Designing a nanobody against a KTSC domain-containing protein

The target is a KTSC domain-containing protein, or possibly one domain of it: MRVIAELPHPECKITIFSMNQKYIVKFEQGTFEQSYKLAELDLSGGGVNDVFEILDEEFIGTVIERFKQMRTDFTAAYKRHQF

The starting binder is a 120-residue nanobody: DVQLVESGGGLVQAGGSLRLSCAASGFTFSNYNMYWGRQAPGKGREWVSFIRWNGSITAYASSVKGRFTISRDNAKNTLYLQMNNLKPEDTALYYCAKRVRDRYGKSESWGQGTQVTVSS

The predicted pose of the binder on its target:
Amino acid sequence: MRVIAELPHPECKITIFSMNQKYIVKFEQGTFEQSYKLAELDLSGGGVNDVFEILDEEFIGTVIERFKQMRTDFTAAYKRHQF
Amino acid sequence: DVQLVESGGGLVQAGGSLRLSCAASGFTFSNYNMYWGRQAPGKGREWVSFIRWNGSITAYASSVKGRFTISRDNAKNTLYLQMNNLKPEDTALYYCAKRVRDRYGKSESWGQGTQVTVSS
């Protein structure tokens, strides 16, 4: 698995990996992480450039919103058990 | 009659900086995602950086992240690559490319390139 690209973003770290004919897009915010795997066969032959087209403002925005929900849910679970 | 003309290359010492330009004509520049690529002697082509048509998203190869900055000026139909802290490994022919943004598929047009040579 090899890091091939990074996208600057003010709210999260975005890294693209290449491994075994797949692209893996990893979003990191604090202690939370989201990963999306994309097989090269499911793309239109543009390589990593097809991945960049998928990583648009709308999709990245939904990833950021999901981090908020993940944090809320995990905090609630943590508090239910009095940590 | 799509034309992409790169300029700004040259010979520079390691640690130095260069700013590449890509002048675009023959198409509506602001509708297209743009890329910088490079080809070192005896090696295949390597993509370097990407910028979305409206400038909202950029991407960098890990080998240049933190040293190179892609930008565009849609009013001037020009793409830029600011290259800082240059290394001998950055020696290559640098070219810009456009990616066709349409509903039927992808195609690319590219320029002839501008040579960047970094001496140690």

All structures and binding effects here are predictions from modelled interfaces, with nothing measured. Numbering runs sequentially along each chain, not by an antibody scheme, and residues are the binder's unless assigned to the target.

The site combines a strand, target V3 to L7, with an acidic, mostly helical stretch, target V48 to I60. Framework residues Y60 and S62 hydrogen bond to the strand's backbone, and K65 pairs with target E6. W47 and the CDR2 residues F50 and A59 gather around target F52. From CDR3, R99 forms salt bridges with target D50 and E53, and K106 with target E53.

The first round makes N to T at position 33, N to Y at 54, S to N at 56 and K to N at 106. Computed binding goes down sharply. The edits remove the charge K106 offered target E53 and alter S56, which rested on target E57, along with two marginal contacts. The variant cannot be placed reliably, so the cause is unresolved.

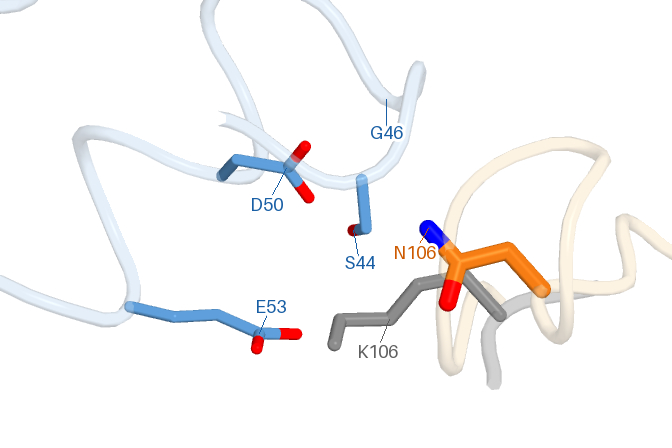
K to N at 106, overlaid on the earlier pose near target D50 and E53, with the old side chain gray, the new one orange and target residues blue. Throughout, dashed lines are the polar contacts of just the one model drawn; the description keeps to bonds found in a majority of the models.

Next come R to K at position 52 and A to D at 59, and computed binding falls far, leaving no dependable pose. R52 bonded to the backbone of target F52 and E53, while A59 sat against target L7 and F52. A carboxylate in that greasy spot is probably costly, though the pair is not separated.

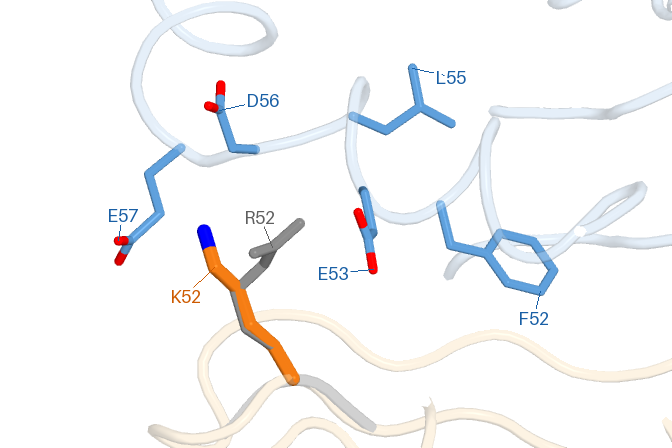
R to K at 52, overlaid on the earlier pose beside target F52, E53 and D56.

With S to Y at position 56 and I to P at 57, computed binding holds level. Y56 only grazes target E57, where serine packed, but P57 settles against target L7 and R52 adds packing on target E53. These shifts may cancel, and the start remains the working design.

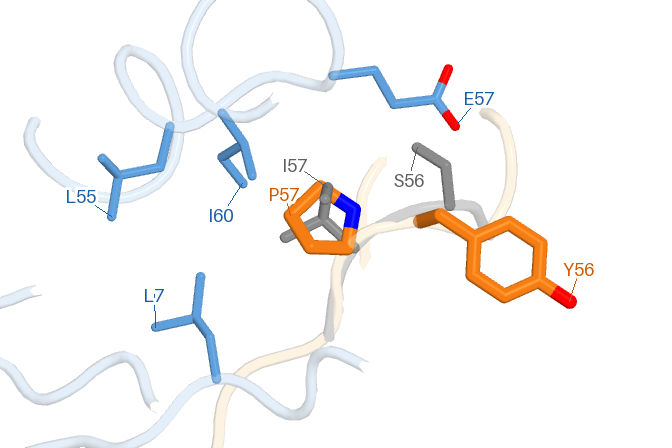
S to Y at 56 and I to P at 57, with target L7, L55, E57 and I60.

Changing N to V at position 33 and T to L at 58 sends computed binding steeply down. N33 only brushed target E53, and T58 target E6 to P8. With no trustworthy pose for the variant, such light contacts do not explain the loss.

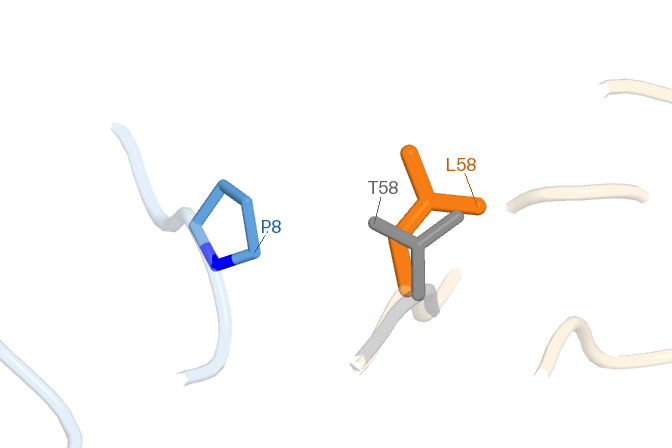
T to L at 58, overlaid on the earlier pose near target P8.

The next round pairs Y to D at position 35 with R to G at 52. Computed binding drops heavily, and the placement becomes uncertain. Glycine cannot supply the arginine's hydrogen bonds, and aspartate replaces a ring near target N49 with a negative charge facing an acidic surface. Either could matter.

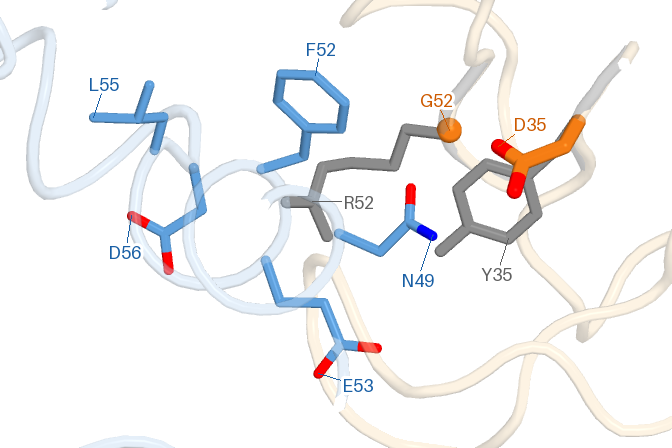
R to G at 52 and Y to D at 35, overlaid on the earlier pose near target N49, F52 and E53.

F to L at position 50, N to R at 54, I to E at 57 and R to K at 99 together take computed binding far down, with no clear pose. F50 loses the ring that lay on target F52, position 57 brings an acid toward an acidic stretch, and the partner of target D50 and E53 gets shorter. No one edit can be blamed.

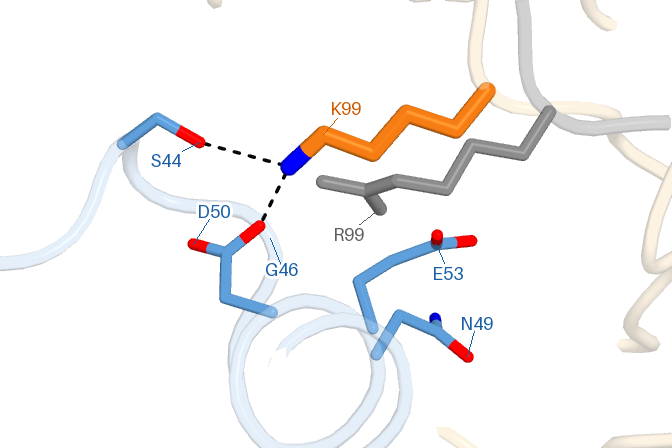
R to K at 99, with target N49, D50 and E53.

After I to F at position 57 and R to E at 99, computed binding is again much lower. No reliable complex emerges, but charge reversal is a natural suspect, since target D50 and E53 should repel glutamate. The bulkier residue at 57 may contribute.

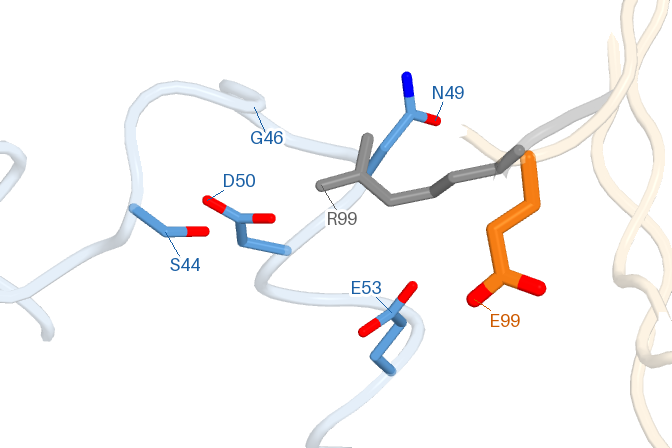
R to E at 99, overlaid on the earlier pose near target N49, D50 and E53.

R to N at position 52 with K to R at 106 leaves computed binding about the same. N52 gives up the arginine's contacts, but R106 pairs with target D50 as well as E53 and hydrogen bonds to target S44, while I57 comes to lie on target D56 and E57. So R52 can be replaced, perhaps because these gains compensate. Neither edit is kept.

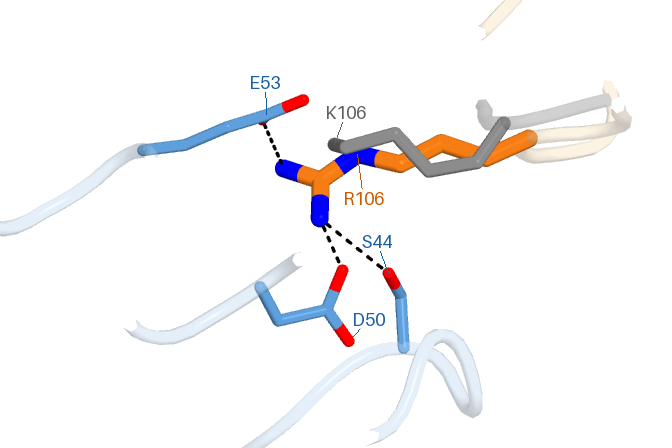
K to R at 106, with target S44, D50 and E53.

V to T at position 100 and S to E at 107 make no real difference to computed binding. Neither CDR3 position holds a contact with the target before or after, and the working design stands.

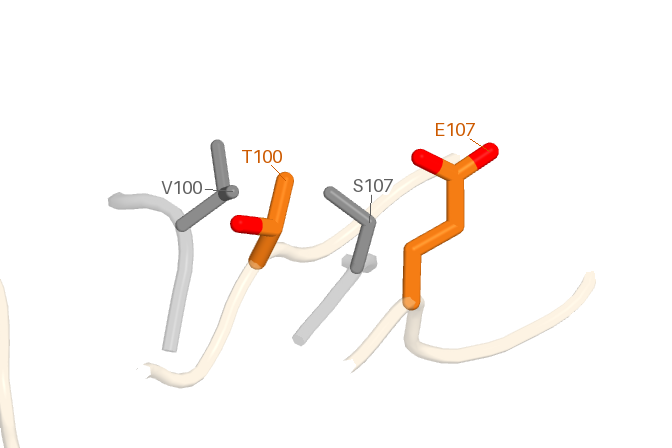
V to T at 100 and S to E at 107, with no target residue close enough to draw.

Then comes K to Y at position 106 alone, and computed binding goes up. The salt bridge to target E53 gives way to packing against target S44 and G46, and R101 gains contact with target E53. A broad ring plausibly covers those small loop residues better than lysine, while R99 still answers the acids. Y106 enters the working design.

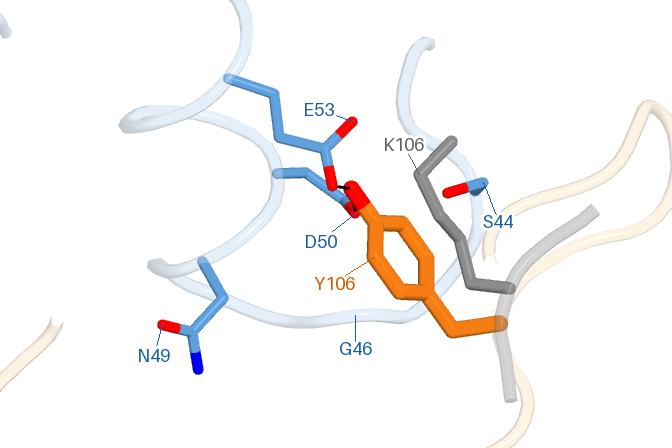
K to Y at 106, with target S44, G46 and E53.

On that background, N to D at position 31 leaves computed binding essentially unchanged. This CDR1 position has no lasting target contact in either form, and the edit is set aside.

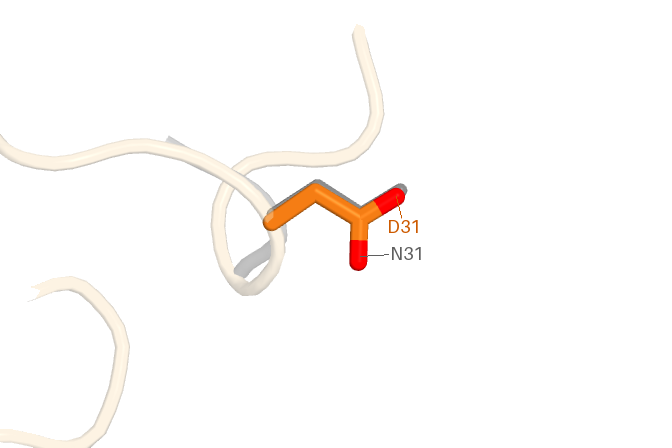
N to D at 31, with no target residue in drawing range.

The following round combines N to D at position 31, W to D at 53, V to T at 100 and Y to H at 104. Computed binding rises, and all four are carried forward. None engages the target steadily, so the effect seems indirect, perhaps through loop shape. N33 gains a hydrogen bond to target E53 as R101 loses its packing and salt bridge there, and I57 packs against target D56 and E57. The earlier neutral results involving 31 and 100 point toward 53 or 104, without isolating either.

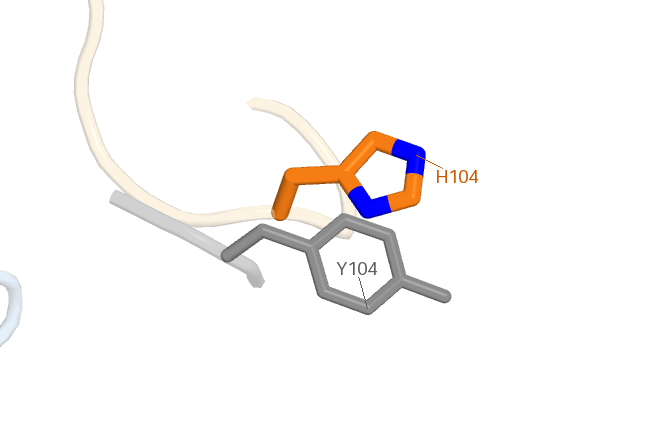
Y to H at 104, with no target residue near enough to show.

N to R at position 33, T to Q at 58, A to E at 59 and Y to K at 106 bring computed binding down a long way, without a credible pose. They replace the asparagine newly bonded to target E53 and the tyrosine that by now leans on the same residue. They also put an acid against target L7 and F52 again, so several causes are plausible.

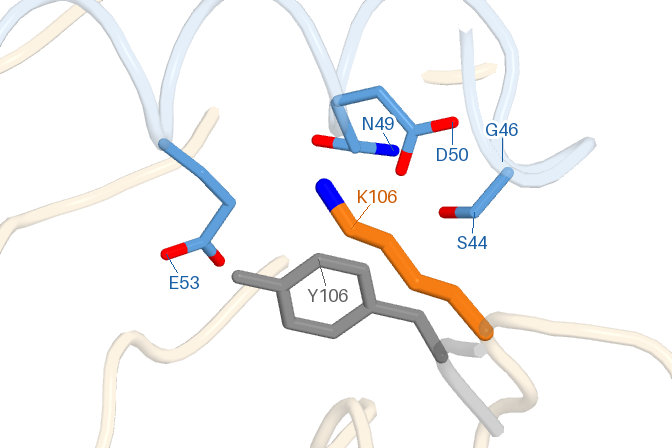
Y to K at 106, overlaid on the earlier pose near target S44, G46 and E53.

With Y to E at position 35, R to S at 52, I to F at 57 and A to G at 59, computed binding plunges. All four original residues made contact: Y35 with target N49, R52 with the target backbone, I57 with target D56 and E57, and A59 with target L7 and F52. The variant's placement is too uncertain to say which matters most.

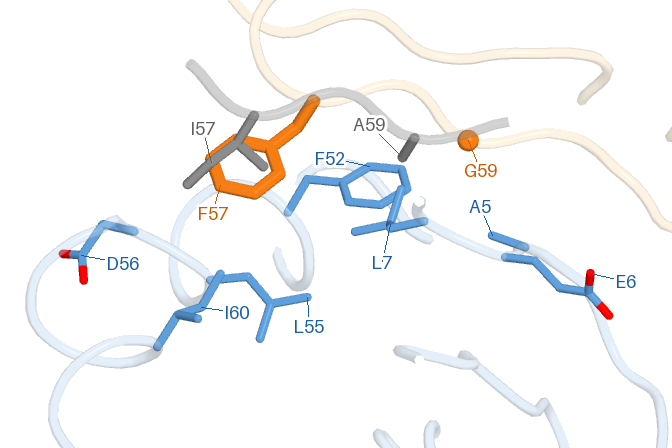
I to F at 57 and A to G at 59, with target L7, F52 and D56.

Y to H at position 32 and D to I at 102 move computed binding up, and both join the working design. Neither position makes a stable target contact, old or new, but R99 gains packing on target E53. Removing a CDR3 acid may suit this negative surface or reposition the loop, though the edit at 32 could equally contribute.

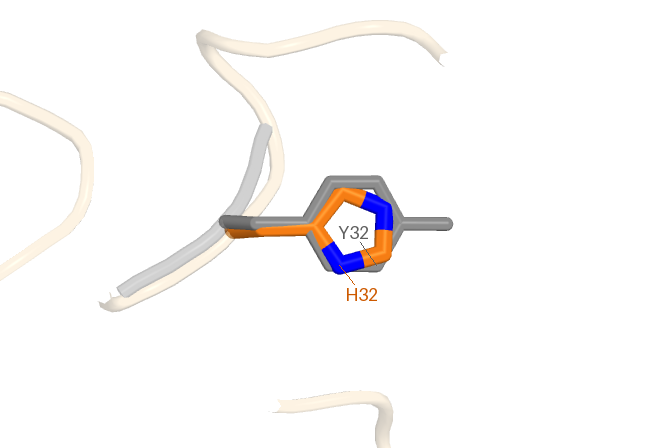
Y to H at 32, with no target residue close enough to draw.

T to H at position 58 with Y to R at 106 lowers computed binding greatly. H58 packs against target P8, R106 trades the tyrosine's hydrogen bond to target E53 for a salt bridge, and R99 reaches the backbone of target N49. However, target E53 loses its hydrogen bond from N33 and its packing with R99. The arrangement around that glutamate may matter more than added charge, although H58 could also be responsible.

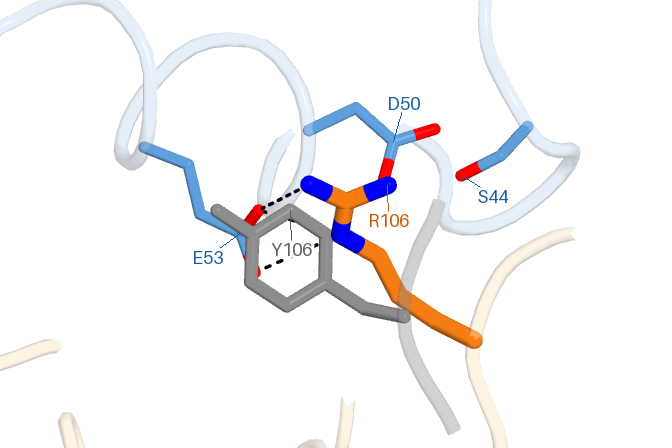
Y to R at 106, with target S44, D50 and E53.

A single edit, I to H at position 57, takes computed binding down sharply. Histidine keeps contact with target E57 but exchanges target D56 for I60. Since proline was tolerated here in an earlier pair, the likely preference is for a compact aliphatic side chain over a polar aromatic ring.

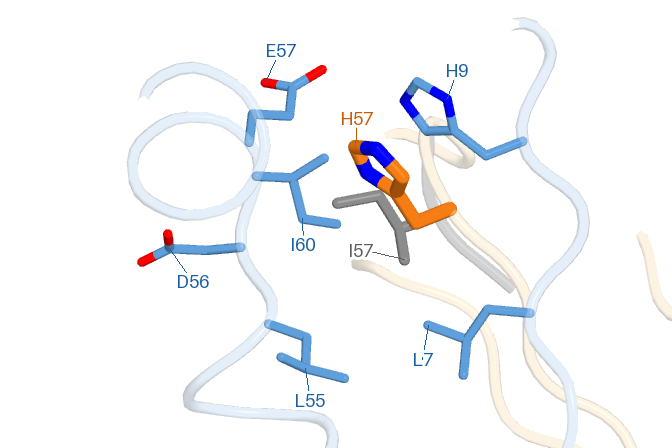
I to H at 57, with target L7, D56, E57 and I60.

R to K at position 99, now on its own, causes a large fall in computed binding. Lysine keeps the charge yet loses the salt bridges to target D50 and E53, merely skimming target G46 and N49. Y35 also lets go of target N49, and Y106 of target E53. Arginine's longer reach and forked guanidinium apparently span both acids and help seat the neighbouring side chains.

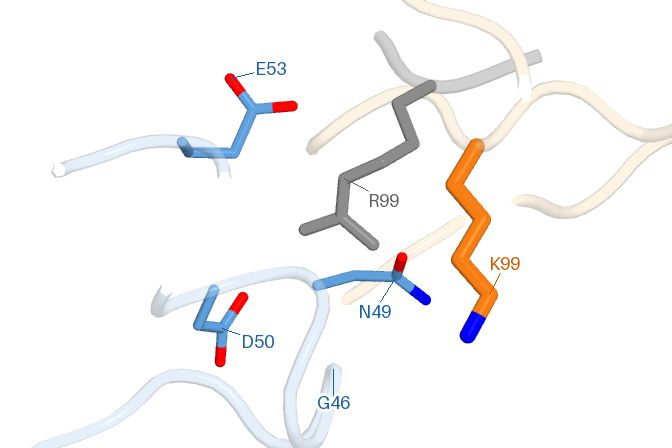
R to K at 99, with target G46, N49, D50 and E53.

For R to F at position 52 with E to T at 108, computed binding goes far down and no convincing pose is found. Phenylalanine cannot make the arginine's hydrogen bonds to the target backbone. Losing them was tolerated with N52 and R106, however, so ring bulk or a lack of compensation may matter. E108 only grazed target N49, but its edit cannot be excluded.

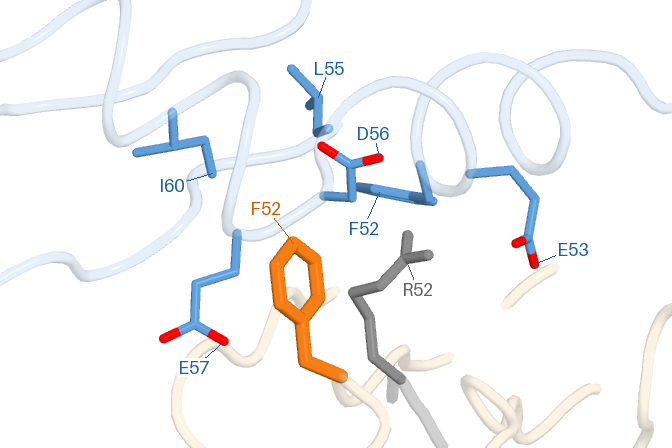
R to F at 52, overlaid on the earlier pose beside target F52, E53 and D56.

The best design overall carries D31, H32, D53, T100, I102, H104 and Y106. Its computed binding is far above that of the start and its interface is confidently predicted, although Y106 is the only changed residue in steady contact with the target.

Its sequence is: DVQLVESGGGLVQAGGSLRLSCAASGFTFSDHNMYWGRQAPGKGREWVSFIRDNGSITAYASSVKGRFTISRDNAKNTLYLQMNNLKPEDTALYYCAKRTRIRHGYSESWGQGTQVTVSS

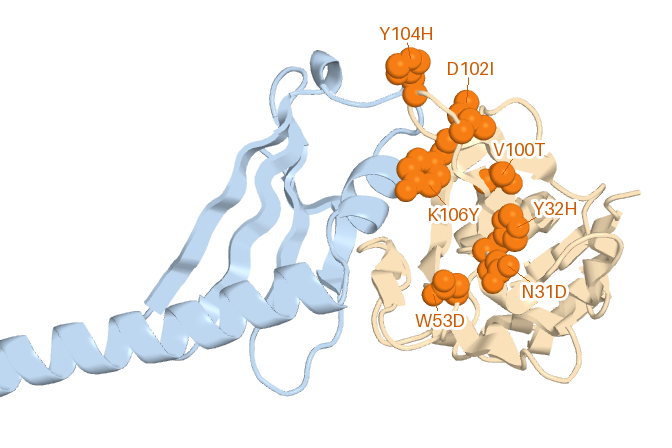
The whole final complex, with the target pale blue, the binder pale orange and side chains that differ from the start as orange spheres.

The predictions favor a binder that meets target D50 and E53 with arginine at 99, supported by N33 and Y106 hydrogen bonding to target E53 and by Y35 against target N49. Around target F52, the favored design keeps aromatic W47 and F50 and small, nonpolar A59. Aliphatic I57 lies along target D56 and E57, polar N54 and S56 bond to target E57, and R52 holds the target backbone, though 52 and 56 show some latitude. Y60, S62 and K65 secure the target strand, but are never varied.

The clearest things to avoid are lysine at 99 and histidine at 57, and lysine does less well than tyrosine at 106. Combined edits also argue, less directly, against acids at 35, 59 and 99, larger residues at 58 and replacing N33. The predictions favor preserving this core while exploring the loop positions just outside it.